The target is an MPN domain-containing protein from Chloroflexota.

Target sequence, possibly one domain of the protein: MSFQKTISDQILLPIKIQRRLLAELINHSLEDDPNESCGLLLGTGDDADELHRMSNIADKPISRFTMDSDELLKAQEKVNKTKREFVAIYHSHTFTQGYPSKTDIKNAVAVASIATRHVIVSLVEKTRPVVRAFSINGDSVVTELVIETDGEPYRASD

Starting nanobody, numbered sequentially rather than by an antibody scheme: EVQLLESGGGEVQPGGSLRLSCAASGFTFRSSTMSWYRQAPGKQREWVSVILPFGYTFYAESVKGRFTISRDNAKNTLYLQMSSLRAEDTAVYYCAKAKGVGYPYDEEDYDYWGQGTLVTVKP

Predicted complex (target, then binder):
């Protein structure tokens, strides 16, 4: 966790998400549509090995997400028991493209102690979901990450 | 039943210090996002500072470097250490519990509020 708080030296590395997890991420986002999905990618370093779905308890879940605090505590207990960490926070955009909004960037700074990597699924074209990943540090600097799946770069147009 | 009770307010000279406390009960304190808000006479309530479940903190620009939010999870208590106090810091200070973890800046994302404790900085 402490390594993710060194914002000025953020390394522009890929995030590793197997195709199985990308499919699960997209499925969760489609299931919750038109509400934004949210949750956590668990794993070690930049390598995600599990998707942990979270309830979106925001008052306006169509355009923002808020994670349930008790669910977050349970997720923290799980990563502690399995000696893992939060690799990324994810959420969906149900009506917009997959770049983080100004509100998303403010939220990302506010939750940087959980994770600094963010994965966004755009459902603006619901038959063609687009997944993008970003590092958002405490100074609101947004850097797009390369998603690697099963040893190859993910191509959003594929 | 969620309860939040602020204490520690009072009168102080400019440049002085105060420590506010908020005793919390009725919910899992350590997993909750907590904020301080304040309301000066005739003004809208404004956000001051937030602390997330894992200890990350943020401050309104007007209080950065002067105020420190902290929590003691063993005592279910939220704190605001205020130093270098100015006349514009005079307000009723409120402890607030967020609905979840996400957008900590909007008043509507907080579902429980304390009764407030008055801080007066003498001119």
């Amino acid at each position: 966790m402490s390594f993710q708080k060194t914002i000025s030296d953020q390394i522009l590395l890929p995030i590793k998400i197997q195709r199985r997890l990308l499919a699960e991420l997209i499925n969760h986002s489609l299931e919750d549509d038109p509400n934004e999905s949210c949750g956590l990618l668990l794993g070690t370093g930049d390598d995600a090995d599990e998707l942990h779905r979270m309830s979106n308890i925001a008052d306006k879940p169509i355009s923002r997400f808020t994670m349930d605090s008790d669910e977050l505590l349970k997720a923290q207990e799980k990563v502690n028991k399995t000696k893992r960490e939060f690799v990324a926070i994810y959420h969906s955009h149900t009506f917009t493209q997959g770049y983080p909004s100004k509100t998303d960037i403010k939220n990302a700074v506010a939750v940087a102690s959980i994770a600094t990597r963010h994965v966004i699924v755009s459902l603006v074209e619901k038959t063609r979901p687009v997944v993008r990943a970003f590092s958002i540090n405490g100074d609101s600097v947004v850097t797009e990450l390369v998603i690697e799946t099963d040893g190859e770069p993910y191509r959003a147009s594929d | 039943e969620v309860q939040l009770l602020e204490s520690g307010g009072g009168e102080v000279q400019p440049g002085g210090s105060l420590r506010l406390s908020c005793a919390a009960s009725g919910f899992t304190f350590r997993s909750s996002t907590m904020s301080w808000y304040r309301q000066a006479p005739g003004k809208q309530r404004e956000w001051v500072s937030v602390i997330l479940p894992f200890g990350y903190t943020f401050y309104a620009e007007s209080v950065k470097g002067r105020f420190t939010i902290s929590r003691d999870n063993a005592k279910n208590t939220l704190y605001l250490q205020m130093s270098s106090l100015r006349a514009e810091d005079t307000a009723v200070y409120y402890c607030a519990k967020a609905k979840g973890v996400g957008y900590p800046y909007d008043e509507e994302d907080y579902d429980y509020w304390g009764q407030g404790t008055l801080v007066t900085v003498k001119p």

All structures and outcomes here are computed predictions, and none has been checked by experiment.

The first trial makes the replacements Gly102Phe + Tyr103Gly in the binder's CDR3. Gly102 only grazes target Thr66, Asn107, Ala110 and Val111, while Tyr103 rests against target Arg64, Thr103 and Asn107. Predicted binding is weaker than for the starting design. The variant cannot be placed reliably on the target, so the effects of adding one ring and removing another remain unclear.

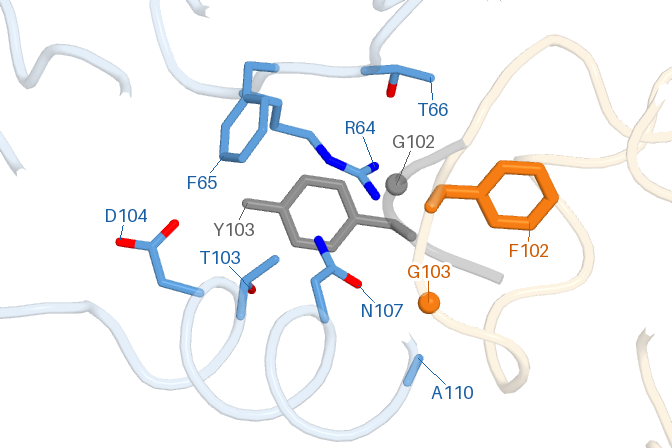
Gly102Phe + Tyr103Gly near target Arg64, Thr66 and Asn107, with old side chains gray, new ones orange and target residues blue. Throughout, dashed lines are the polar contacts of just the one model drawn; the text counts only contacts that most of the models share.

The second trial applies Gly102Phe alone to the starting design, at the same lightly contacting position. It is predicted to be severely damaging, more so than the pair. No dependable pose emerges, but a large, rigid ring may not fit here, and removing the neighboring tyrosine may have eased the crowding.

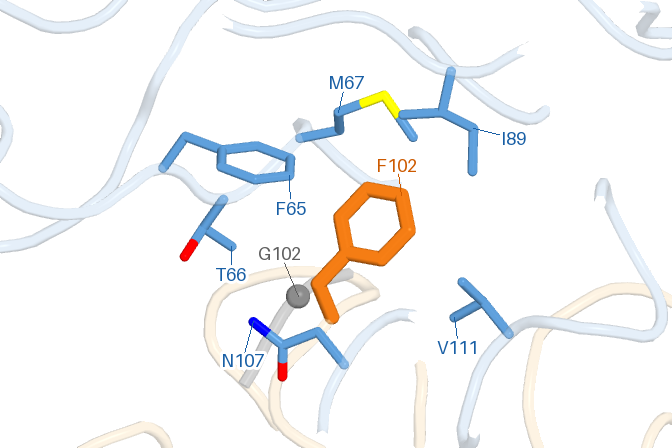
Gly102Phe among target Phe65, Thr66, Met67 and Val111.

Ser31Phe + Tyr56Asp alters two binder loops. In CDR1, Ser31 hydrogen-bonds to target Ser69 and Asp70 and touches Leu73; in CDR2, Tyr56 lies against target Ser113. The pair is expected to hurt. Losing either the serine's hydroxyl or the tyrosine's packing could be responsible, and there is no trustworthy structure to consult.

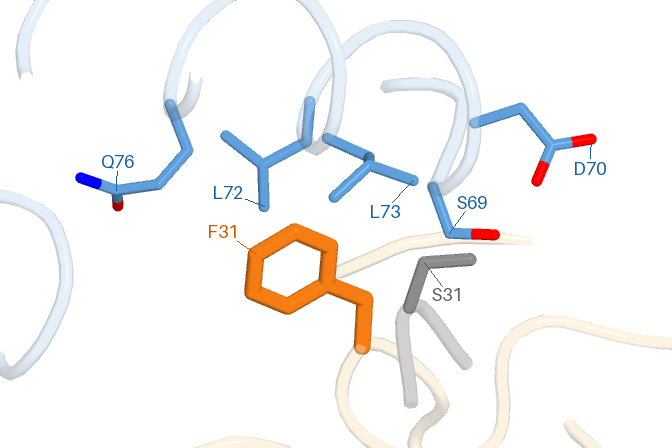
Ser31Phe beside target Ser69, Asp70 and Leu73.

Phe54Tyr adds a hydroxyl to a CDR2 ring that leans on target Leu72 and Gln76. The variant underperforms in silico. Its placement is uncertain, though a polar tip on an already long side chain may sit poorly beside the target leucine.

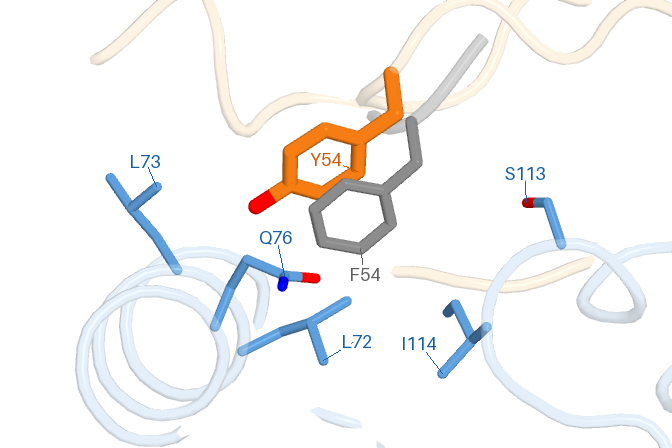
Phe54Tyr near target Leu72, Gln76 and Ile114.

Leu52Asn changes a CDR2 residue that just reaches target Ala110 and Val111. The replacement is predicted to destabilize the complex. Its contacts cannot be assigned, but an amide would probably shed water here without finding good hydrogen-bond partners.

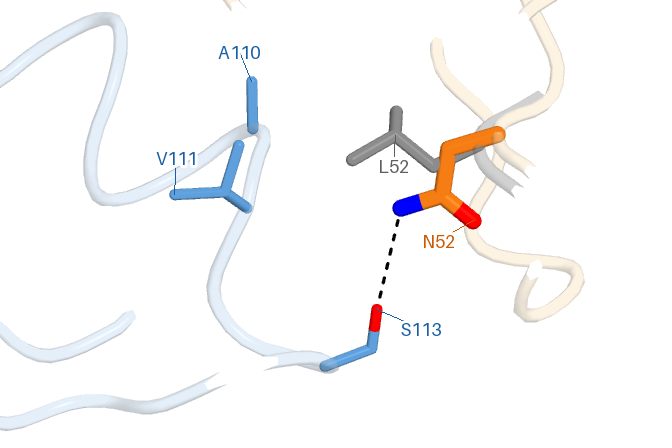
Leu52Asn beside target Ala110, Val111 and Ser113.

Phe58Tyr + Tyr103Phe adds a hydroxyl to the binder ring on target Val109 and Ala110, and removes one from the ring on target Arg64, Thr103 and Asn107. Predicted binding is weaker, leaving the starting nanobody as the best design so far. No reliable geometry is available to explain the loss, and neither replacement can be blamed alone.

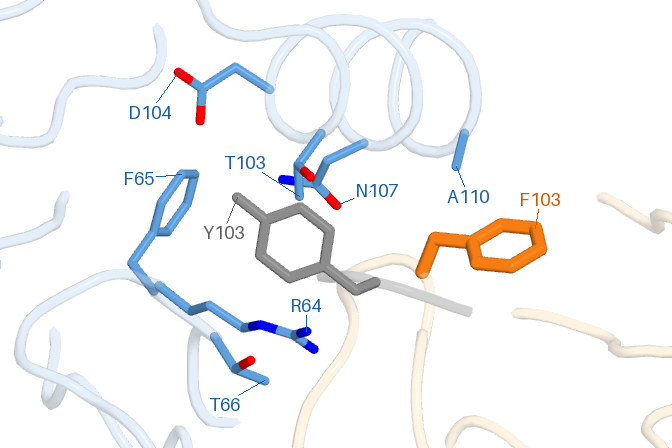
Tyr103Phe near target Arg64, Thr103 and Asn107.

Tyr105Phe removes the hydroxyl from a CDR3 ring lying against target Lys106 and Ala110. This is predicted to be advantageous, and the variant becomes the best design so far. Phe105 keeps those contacts, extends to target Asn107 and Val109, and forms a backbone hydrogen bond to Asn107. Binder Pro104 also settles against target Asn107 and Val111, and binder Glu108 against target Arg64. With no hydroxyl to keep solvated, the ring may let the loop sit closer to the target helix.

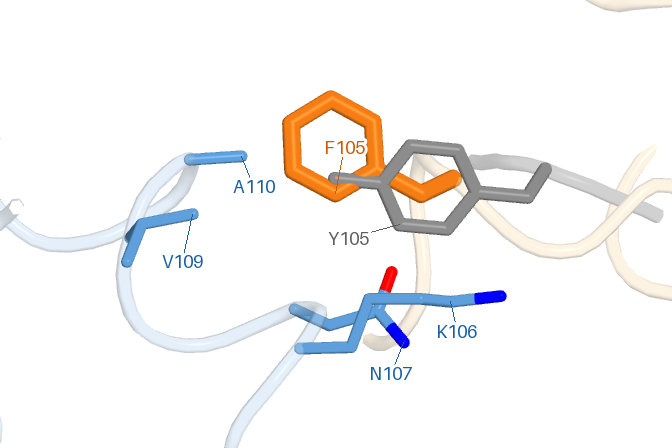
Tyr105Phe with target Lys106, Asn107, Val109 and Ala110.

On that background, Phe58Asp puts a short acid in place of the CDR2 ring touching target Ala110. Predicted binding is much stronger, and the replacement is carried forward with Phe105. Asp58 forms a salt bridge with target Lys106, and the nanobody shifts position. Binder Thr28, Leu52 and Phe54 gain packing against target Leu73, Ala110 and Ile114, respectively, while binder Ser31 loses its hydrogen bonds to target Ser69 and Asp70. The charge pair and new packing apparently outweigh that loss.

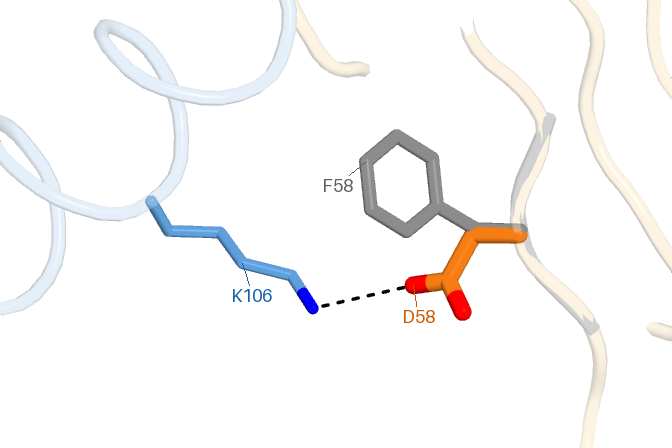
Phe58Asp and target Lys106, with the old binder laid onto the new pose.

Thr28Ala + Phe105Leu shrinks two binder side chains. In the shifted pose, Thr28 meets target Leu73, and Phe105 lies against target Arg64, Thr103 and Lys106. The combination is expected to hurt badly. Ala28 scarcely reaches the target, Leu105 loses Lys106, and the salt bridges from binder Asp58 to target Lys106 and binder Asp106 to target Arg64 disappear. Reduced packing may unsettle these charge pairs, although each replacement's share is unknown.

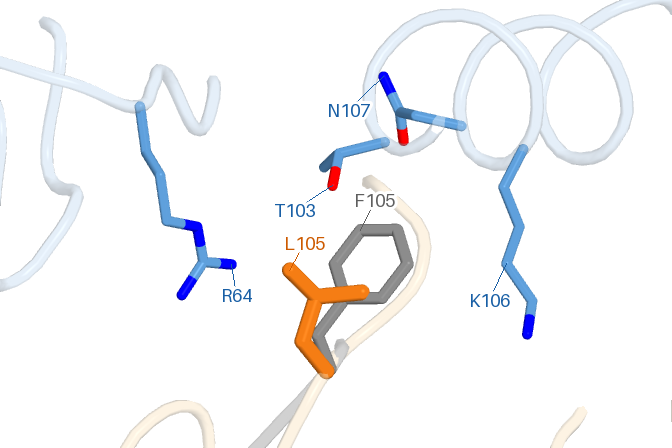
Phe105Leu near target Arg64, Thr103 and Lys106.

Asp109Trp exchanges a CDR3 acid, salt-bridged to target Arg64, for a bulky neutral ring. The variant greatly underperforms the best design so far in silico. Trp109 touches target Thr66 but cannot pair with the arginine's charge, and binder Asp58 loses its salt bridge too. The added packing seems poor compensation.

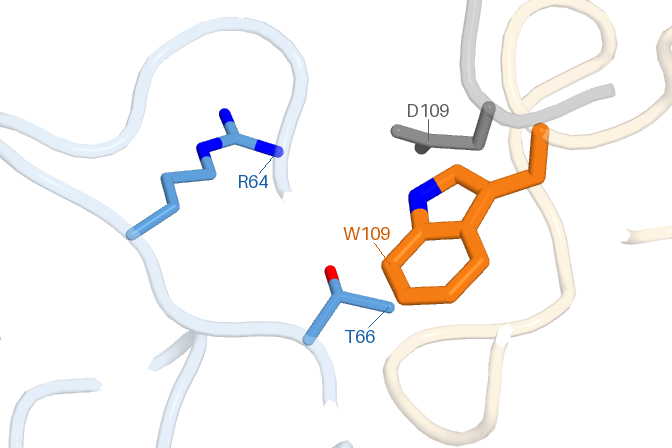
Asp109Trp with target Arg64 and Thr66.

Asp109Glu lengthens the same partner of target Arg64 by a methylene group while preserving its charge. It is predicted to be damaging, though less so than tryptophan. Glu109 retains the bridge and hydrogen-bonds to target Thr66, yet binder Asp58 and Tyr103 lose their interactions with target Lys106. The longer side chain may nudge the binder out of register, so a sound local contact comes at a cost elsewhere.

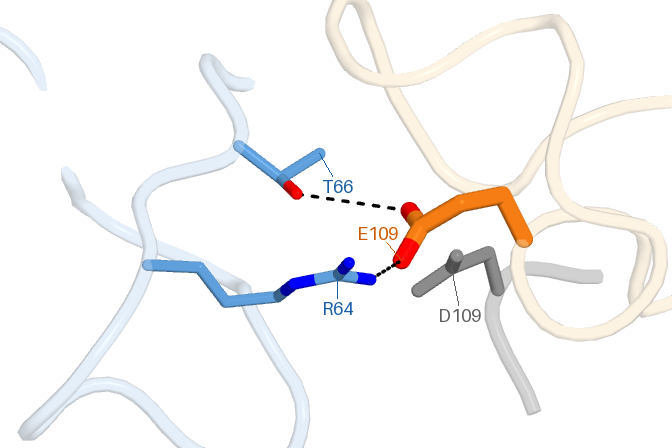
Asp109Glu with target Arg64 and Thr66.

Gly100His introduces a side chain where CDR3 brushes target Ile57, Thr66 and Met67. Predicted binding is far weaker. No credible pose results; the loop probably needs glycine's small size or backbone freedom to pass this surface.

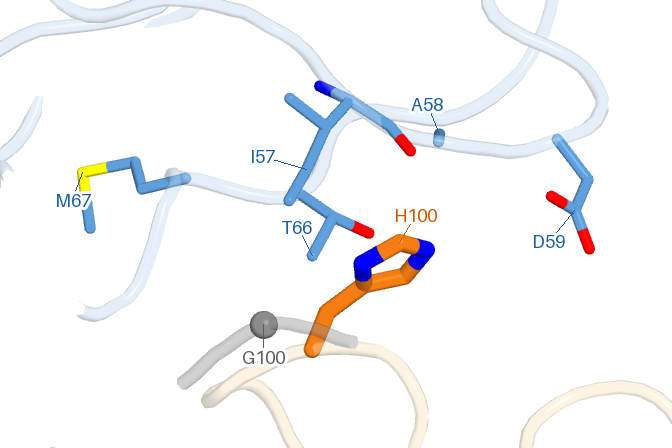
Gly100His among target Ile57, Asp59, Thr66 and Met67.

Phe105Gln places a flexible amide where the binder's ring meets target Arg64, Thr103 and Lys106. It is predicted to destabilize the complex greatly. Gln105 still reaches Arg64 and Thr103 but, like leucine, misses Lys106, which again loses its bridge to binder Asp58. This suggests that the broad ring holds the lysine's hydrocarbon stem in position for charge pairing.

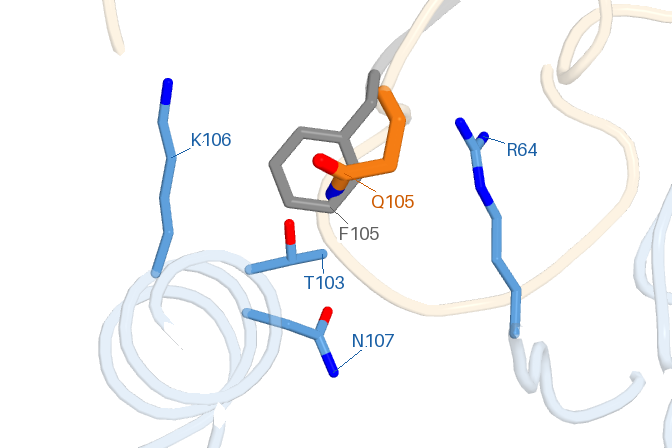
Phe105Gln near target Arg64, Thr103 and Lys106.

Arg30Phe + Tyr103Trp changes a CDR1 residue that skims target Leu73 and a CDR3 ring in contact with target Lys106, Asn107 and Ala110. The pair is predicted to be highly damaging. Phe30 now rests on Leu73, but binder Thr28 and Ser31 lose their hold on it. Trp103 keeps the Lys106 contact and a backbone hydrogen bond to Asn107, while packing against Asn107 and Ala110 is lost. Either new ring may displace more than it contributes.

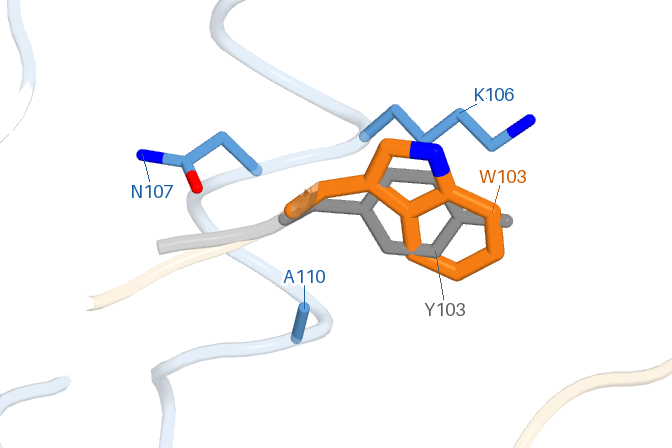
Tyr103Trp beside target Lys106, Asn107 and Ala110.

Phe54Thr + Gly102Leu is made on the best design so far, which still carries only Phe58Asp + Tyr105Phe. Binder Phe54 sits against target Ser113 and Ile114, and Gly102 makes faint contact with target Asn107 and Val111. The pair is expected to help, and both replacements are kept. Thr54 hydrogen-bonds to the backbone of target Ala110 and nestles against Val111 and Ile114. Leu102 contacts target Phe65, Thr66 and Asn107, with a backbone hydrogen bond to Thr66. Leucine may fill a space that cannot take a rigid phenylalanine, and threonine offers its hydroxyl at much shorter reach than tyrosine. Neither can be credited separately, however, and the pose has shifted since those aromatic variants were tried.

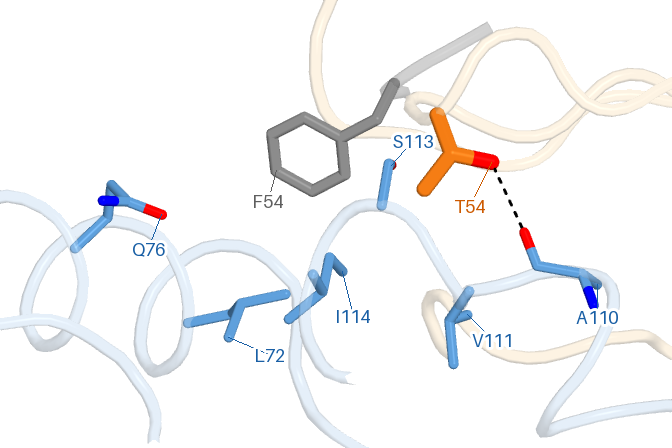
Phe54Thr near target Ala110, Val111 and Ile114.

Tyr103Asp, made on this new design, replaces a CDR3 residue that lies along target Lys106 and hydrogen-bonds through its backbone to target Asn107. Predicted binding is weaker. Asp103 forms a salt bridge with target Arg64 and hydrogen bonds to Thr66 and Asn107, but binder Thr54 loses its hydrogen bond and binder Asp58 its salt bridge. As at position 105, the ring may matter because it supports target Lys106.

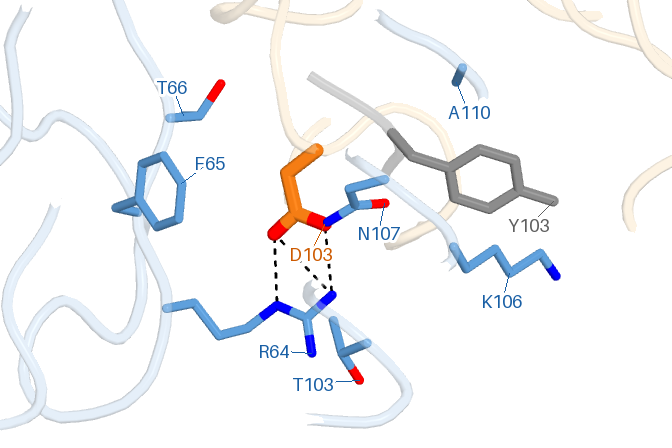
Tyr103Asp among target Arg64, Thr66, Lys106 and Asn107.

The best design overall carries Phe54Thr + Phe58Asp + Gly102Leu + Tyr105Phe. Its interface is modelled with confidence, and its predicted binding is much stronger than that of the starting nanobody.

Final sequence: EVQLLESGGGEVQPGGSLRLSCAASGFTFRSSTMSWYRQAPGKQREWVSVILPTGYTDYAESVKGRFTISRDNAKNTLYLQMSSLRAEDTAVYYCAKAKGVLYPFDEEDYDYWGQGTLVTVKP

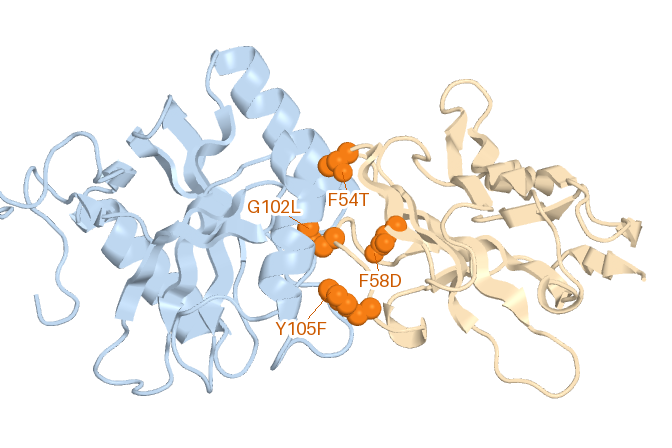
The final complex, with the target pale blue, the binder pale orange and the side chains that differ from the start as orange spheres.

The predictions favor a binder that surrounds target Lys106, with Asp58 meeting its charge and the rings of Tyr103 and Phe105 lying against it. They also favor complementary charges along the neighboring target loop: binder Lys99, Asp106 and Glu108 pair with target Asp59, Arg64 and Lys60, respectively, and binder position 109 does better with aspartate than with glutamate or tryptophan. CDR3 fits best with glycine at 100, followed by the aliphatic Val101 and Leu102, whose backbones hydrogen-bond to target Met67 and Thr66. In CDR2, nonpolar Leu52 and compact Thr54 suit the target helix from Ala110 to Ile114, although Thr54 and Leu102 are supported only as a pair. The predictions disfavor rings at binder positions 100 and 102, an amide at 52 or 105, tyrosine at 54, and new local contacts that cost Asp58 its salt bridge.